# Tuning a minibinder against a biotin/lipoyl attachment domain-containing protein

The target is a biotin/lipoyl attachment domain-containing protein from Chloroflexales: MRKLLVTIDGTEFQVQVPEVPDSDGFFTVMVNGQPMRTALSSLADSEVLEWAMVNSRPYELQIDHELRWIQSRHGRHNVQVRDQDSRISHPRSTDGRIKAPIPGVVVRVLVDVGQEVELDQPLLVLEAMKMENEIRATRAGRIASLNATPGRAVQLGTLLAEIV

The starting binder has 84 residues: RLERLYNMFAQELSKKSEEAFEELEEVFKRAAKLYLKGEISGSEMFDRLVDVNRKYNGDDDDDDGPDGPPVLVAVAAGMLYYNR

Here is the predicted structure of the unmutated complex.
């Protein structure tokens, strides 16, 4: 099962996709734990028109070839897909600015400027209120700037790192 | 090819009855002929298949109107891995 995060019109869903379809051409996608038995069909590679059977209900959709939107009979829906198990090597729309979530003192810095990082990779550690707090990457990318040095105090909202 | 479109409906309707499957086959053959002649669109062909599905799978589809986000999510996931 491959894990994805799919966002439709700003609402995020946790999705699990089997590696191969069933022998009948259907596959079961888990959407926030709900099974969705799905089959897809189209007539030509260049057409955006897509026909789907989902849980025994047929749908006619138009789907962007870069999967940025899906259009149903009720309108166009914005789509974003992120693979939880792979690195993202091209630019994303998030700003990648990592700011201090609380005031504290930098204890350790775990990365260097220019270093490639993955989503949720620890970047540095702050000590606040007798607790160590790991500050993690909010996206995959490269560290473009790093404004943290061990021993330095930071305030709420201080820019600590920037990922591009 | 029209084969995947047919198979989508055939897998669902063959589970209902031999009558449902036989009706689907006849409707598909007629619609596909008209489609290949250019007399109906692909959407019109699809609608005819939907009518057969509705006849045998029930017609109280109050939630057919909105495309719920989970349906769109499942389609997006399938497009990423299977429909290329």
């Amino acid at each position: 099962m491959r894990k994805l995060l799919v966002t439709i019109d700003g609402t995020e869903f946790q999705v699990q996709v089997p590696e191969v379809p069933d022998s009948d051409g259907f596959f079961t996608v888990m959407v926030n734990g709900q099974p969705m038995r799905t089959a897809l069909s189209s007539l030509a590679d260049s057409e955006v028109l897509e026909w789907a059977m989902v849980n025994s209900r047929p749908y006619e959709l138009q789907i962007d070839h870069e999967l940025r939107w899906i259009q149903s009979r009720h309108g166009r829906h914005n789509v974003q897909v992120r693979d939880q198990d792979s690195r993202i090597s091209h630019p994303r729309s998030t700003d990648g600015r990592i700011k201090a979530p609380i005031p504290g003192v930098v204890v350790r810095v775990l990365v260097d400027v220019g270093q490639e990082v993955e989503l949720d990779q620890p970047l540095l550690v702050l000590e606040a209120m007798k607790m160590e707090n790991e500050i993690r990457a909010t996206r995959a990318g490269r560290i473009a700037s790093l404004n943290a040095t061990p021993g330095r105090a930071v305030q709420l909202g201080t820019l600590l790192a920037e990922i591009v | 090819r029209l084969e995947r479109l047919y198979n989508m409906f055939a897998q669902e309707l063959s589970k209902k009855s031999e009558e449902a499957f036989e009706e689907l086959e006849e409707v598909f053959k007629r619609a596909a002929k008209l489609y290949l002649k250019g007399e109906i669109s692909g959407s019109e062909m699809f609608d005819r298949l939907v009518d057969v599905n509705r006849k045998y799978n029930g017609d109280d589809d109050d939630d057919d109107g909105p495309d719920g986000p989970p349906v769109l999510v499942a389609v997006a996931a399938g497009m990423l891995y299977y429909n290329r």

The site consists mostly of β-strands. Binder helices 1 and 3 cover a patch around target Trp51, Met53 and Pro58, while helix 4 lies along a hydrophobic surface that includes target Ile8, Val29, Val31 and Met36. An aspartate-rich binder loop joins helices 3 and 4, passing target Arg57 and Arg73.

All structures and binding changes here are computed predictions, not experimental observations. Each mutant is compared with the baseline, the best design so far.

## 1. G65S/P70L

Binder Gly65, in the loop, makes a backbone hydrogen bond to target Arg73. Pro70, early in helix 4, rests against target Phe13 and Met36.

The mutant is predicted to perform like the baseline, so neither mutation is kept. Leu70 adds contact with target Val31, but Ser65 loses the hydrogen bond and only grazes target His74. The gain and loss may cancel.

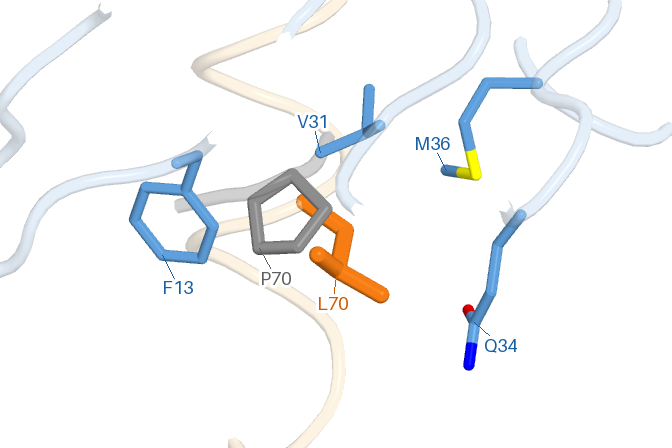
P70L, with the old side chain in gray, the new one in orange, and target Phe13, Val31, Gln34 and Met36 in blue. The close-ups each come from a single predicted structure, whose polar contacts are dashed; the text follows the consensus of the predictions, so the two can differ.

## 2. M45R

Binder Met45 sits in helix 3 and has no stable contact with the target.

This mutant is dropped, with worse predicted binding. Arg45 finds no partner either, but the binder shifts. Its Asp47 gains a salt bridge to target Arg73, while helix 1 rearranges its contacts and loses a hydrogen bond to target Ser41. The new charge may disturb the binder's own helix packing.

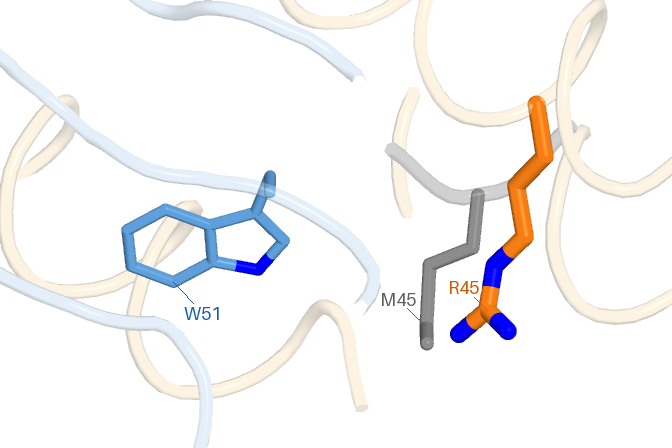
M45R, shown with target Trp51.

## 3. V71Y/M79E

Both positions lie in binder helix 4. Val71 touches target Val54 and Tyr59, and Met79 meets target Leu40, Glu50 and Ile63.

The modelled interaction is neither stronger nor weaker, and the baseline stays. Tyr71 keeps valine's partners. Glu79 trades target Leu40 for Leu67 and puts a negative charge near target Glu50. That looks unfavorable, so either the cost is small or Tyr71 offsets it.

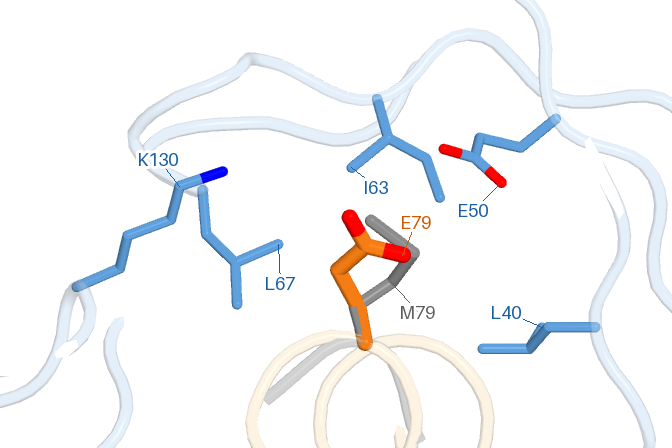
M79E among target Leu40, Glu50, Ile63 and Leu67.

## 4. E12R/A77M

Binder Glu12, in helix 1, forms a salt bridge with target Arg37, hydrogen-bonds to Ser56 and touches Phe26 and Met53. Ala77, in helix 4, sits against target Val29.

After E12R/A77M, the binder is predicted to hold on far more loosely, and the pair is discarded. The mutant cannot be placed reliably, so its contacts are unknown. Arginine plausibly repels target Arg37, and methionine may be too large for alanine's space. Either or both could be responsible.

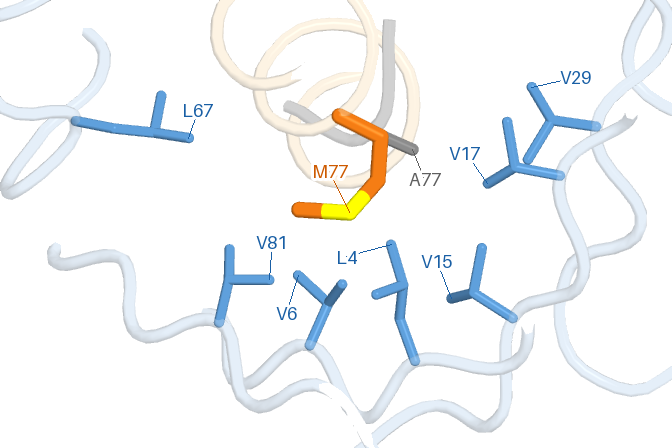
A77M laid onto the earlier design's pose, with target residues including Val6, Val15, Val17 and Val29.

## 5. N57F/Y81L

Binder Asn57, in helix 3, only brushes target Ser56. Tyr81, in helix 4, contacts target Arg2, Leu4 and Val17.

With these mutations, binding is expected to be better, and the mutant becomes the baseline. Phe57 settles against target Ser56, and nearby binder Asn53 gains contact with target Pro58. Leu81 keeps target Arg2 and Val17 but gives up Leu4. Fuller packing along helix 3 is a reasonable explanation, though neither mutation is tested alone.

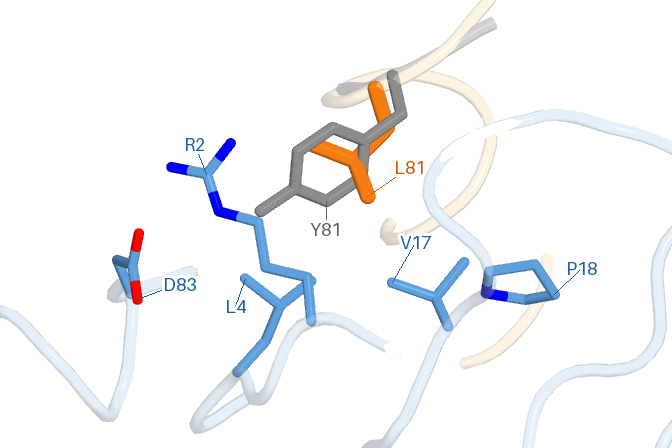
Y81L beside target Arg2, Leu4, Val17 and Pro18.

## 6. P70Q

In the current baseline, binder Pro70 touches only target Met36.

Grafting on P70Q leaves the predicted grip unchanged, so the baseline stands. Gln70 keeps that contact, reaches target Phe13 and Val31, and hydrogen-bonds to target Gln34. These additions may only repay the loss of proline's rigidity near the start of a helix.

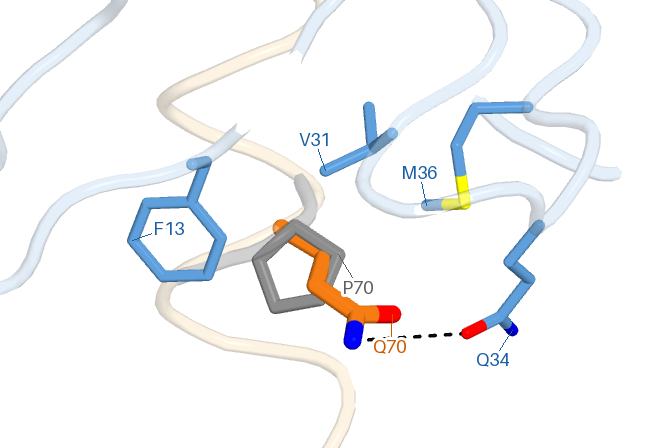
P70Q with target Phe13, Val31, Gln34 and Met36.

## 7. K15R/D60Y

Binder Lys15, in helix 1, lies near the similarly charged target Arg37. Asp60, in the loop, forms a salt bridge with target Arg57.

The mutant outperforms the baseline in the predictions, and both mutations carry forward. Arg15 still faces a positive charge, while Tyr60 replaces the salt bridge by lying against target Arg57. Aromatic rings often pair well with arginine, which may explain the gain, although Arg15 could also contribute.

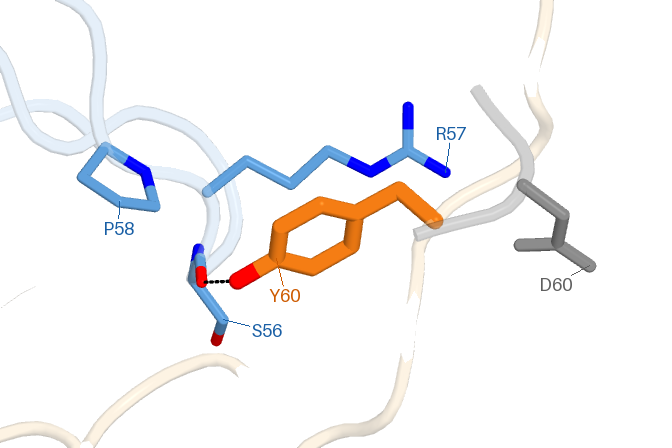
D60Y next to target Ser56, Arg57 and Pro58.

## 8. D64E

Binder Asp64, in the acidic loop, has no lasting target contact in this baseline.

D64E brings no computed gain or loss and is set aside. Glu64 makes a backbone hydrogen bond to target His74, and binder Asp62 gains a salt bridge to target Arg73. Polar contacts on a probably flexible loop may add little because water competes for them.

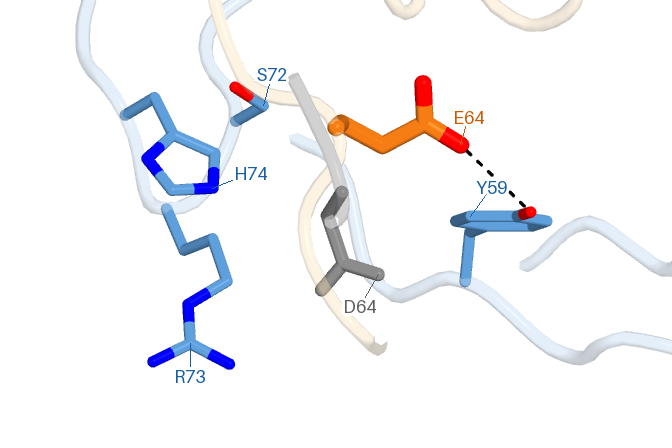
D64E with target Tyr59, Ser72, Arg73 and His74.

## 9. N53D/D61T

Binder Asn53, in helix 3, leans on target Pro58. Asp61, in the loop, has only a glancing contact with target Arg57.

Relative to the baseline, the modelled interaction is weaker, and the mutant is dropped. Asp53 keeps target Pro58 and forms a salt bridge with Arg57, while Thr61 has no steady partner. Elsewhere, binder Phe57 leaves target Ser56, and helix 1 gains some packing but loses hydrogen bonds to target Ser41 and Asp24. Those losses may outweigh the new bridge.

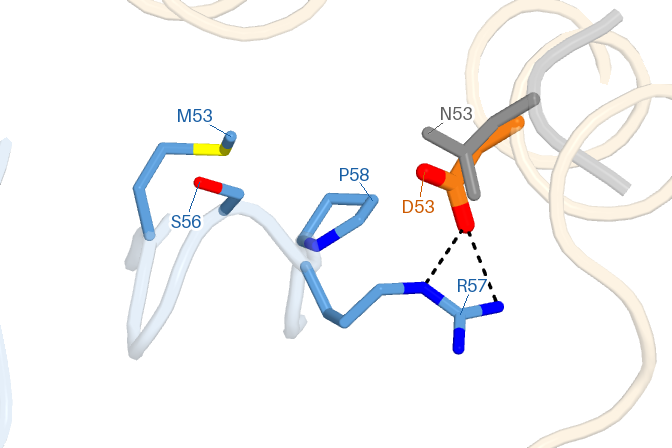
N53D beside target Met53, Ser56, Arg57 and Pro58.

## 10. R1S

Arg1, the binder's first residue, shares a backbone-to-backbone hydrogen bond with target Ser42.

After R1S, the binder is predicted to hold on more tightly, giving a new baseline. Ser1 keeps the same bond. Binder Tyr35 gains contact with target Asp45, while binder Leu5 loses target Trp51. The long side chain appears unnecessary, but the contacts do not clearly explain the gain.

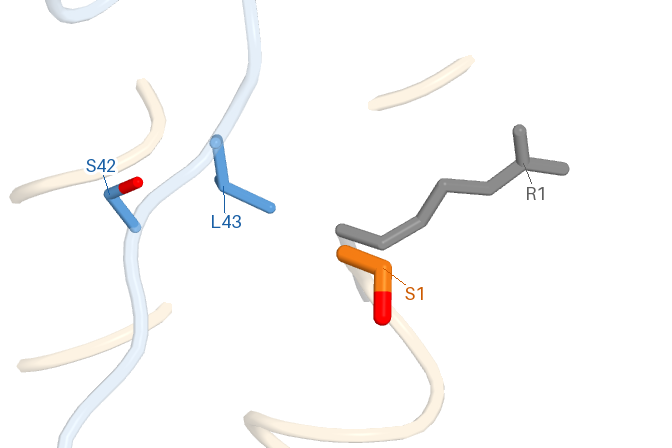
R1S near target Ser42 and Leu43.

## 11. D59P/P70Q

Binder Asp59, in the loop, makes no consistent target contact, and Pro70 still rests on target Met36.

With this pair, binding is expected to improve, and both mutations are kept. Pro59 also stays clear of the target. Gln70 touches target Val31 and Met36, this time without the hydrogen bond to Gln34. Since P70Q alone is neutral on an earlier baseline, Pro59 may be helping by stiffening the loop, though the gain could depend on the combination.

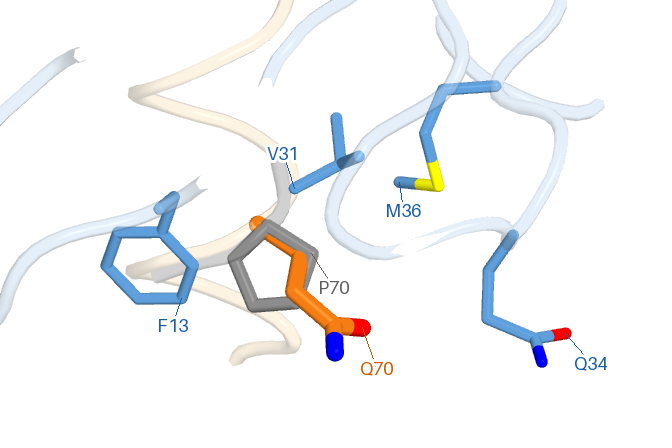
P70Q amid target Phe13, Val31, Gln34 and Met36.

## 12. L80K

Binder Leu80, in helix 4, contacts the hydrophobic target residues Leu4, Leu67 and Val81.

Adding L80K leaves the modelled grip unchanged, so leucine stays. Lys80 loses target Leu4 but retains Leu67 and Val81, probably through the hydrocarbon part of its side chain. The binder's loop also gains polar contacts with target Arg57.

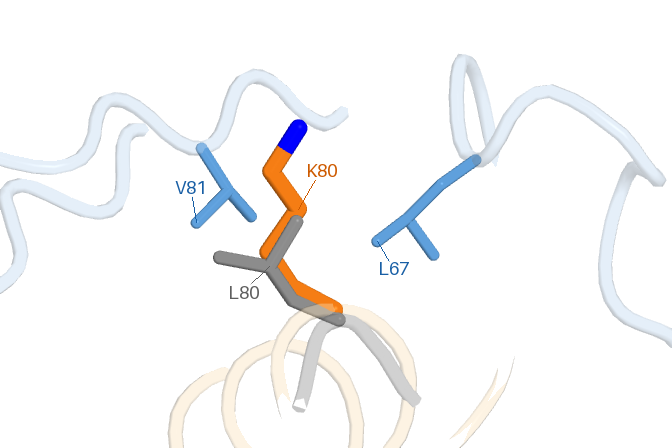
L80K with target Leu67 and Val81, the old binder laid onto the new pose.

## 13. R84H

Arg84, the binder's C-terminal residue, has no stable partner on the target.

The mutant is predicted to match the baseline and is not adopted. His84 has no partner either, suggesting that this position matters little to the interface.

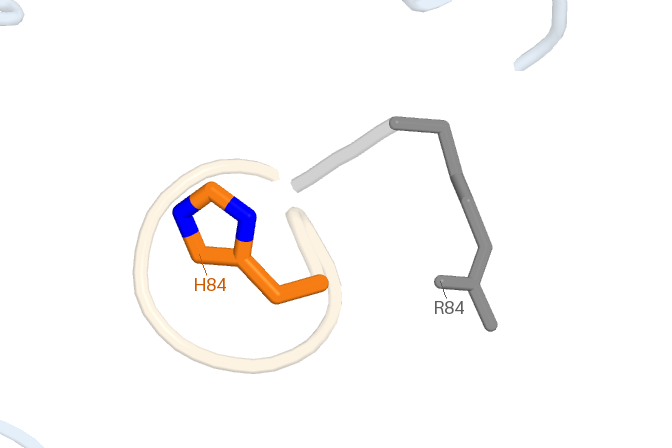
R84H, with the old binder laid onto the new pose and no target residue close enough to draw.

## 14. L80Q

Binder Leu80, which touches target Leu4, Leu67 and Val81, now becomes a neutral polar residue.

L80Q yields no predicted gain or loss, and the baseline is retained. Gln80 touches only target Val81. Together with L80K, this suggests that leucine's full set of contacts is dispensable.

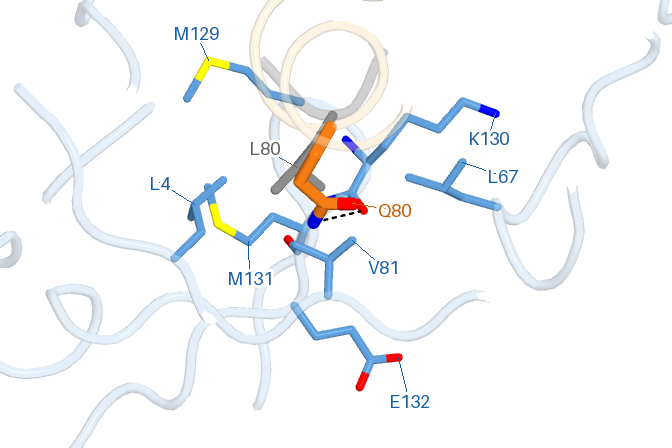
L80Q with target residues including Leu4, Leu67 and Val81.

## 15. G68N

Binder Gly68 sits just before helix 4, without steady target contact.

Relative to the baseline, G68N makes the computed interaction stronger, and it is kept. Asn68 does not engage the target itself. However, binder Asp62 now touches and hydrogen-bonds to target Tyr59, and binder Asp63 makes a backbone hydrogen bond to target Arg73. Replacing a flexible glycine may favor a loop shape that presents these residues better.

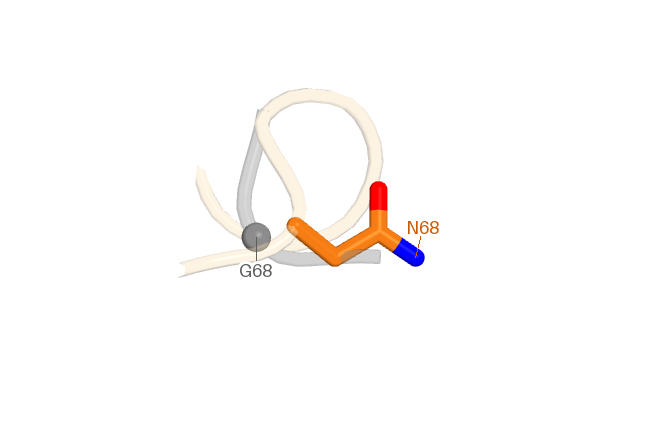
G68N, with no target residue near enough to be shown.

## The resulting design

The best design overall is mutant 15, which carries R1S/K15R/N57F/D59P/D60Y/G68N/P70Q/Y81L. It is predicted to bind far better than the starting binder, and its interface is modelled with confidence.

Its sequence is: SLERLYNMFAQELSRKSEEAFEELEEVFKRAAKLYLKGEISGSEMFDRLVDVNRKYFGPYDDDDGPDNPQVLVAVAAGMLLYNR

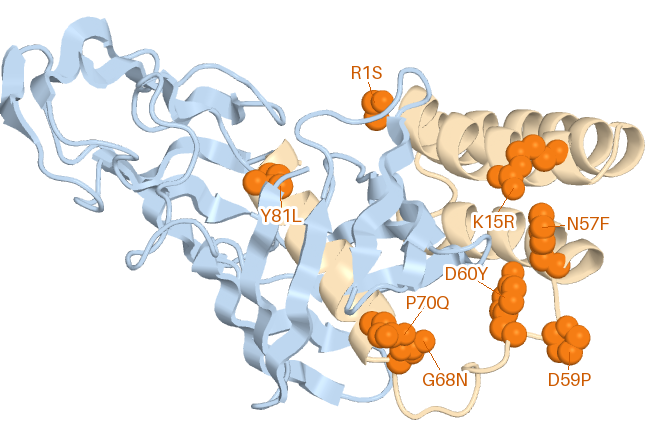
The whole final complex, with the target in pale blue, the binder in pale orange and the side chains that differ from the start as orange spheres.

## What this target wants from a binder

The predictions favor hydrophobic side chains on two patches. Binder Met8, Phe9, Phe46 and Val50 cover the area around target Trp51, Met53 and Pro58. In helix 4, Val71 through Val75, Met79, Leu81 and Tyr82 line the target's nonpolar strands. Binder Glu12 supplies a negative charge opposite target Arg37. Most of these positions are never mutated, so their importance is inferred from contacts.

Around target Ser56 and Arg57, the favored designs carry aromatic residues at binder positions 57 and 60, each introduced alongside another mutation. They also have Pro59 and Asn68, which may shape the loop so that binder Asp62 and Asp63 can meet target Arg57 and Arg73. Binder positions 70, 80 and 84 tolerate varied side chains.

The predictions argue against combining a positive charge at binder position 12 with bulk at 77, against arginine at 45, and against N53D/D61T. An added salt bridge or hydrogen bond does not reliably improve predicted binding, and residues that never touch the target can move it in either direction.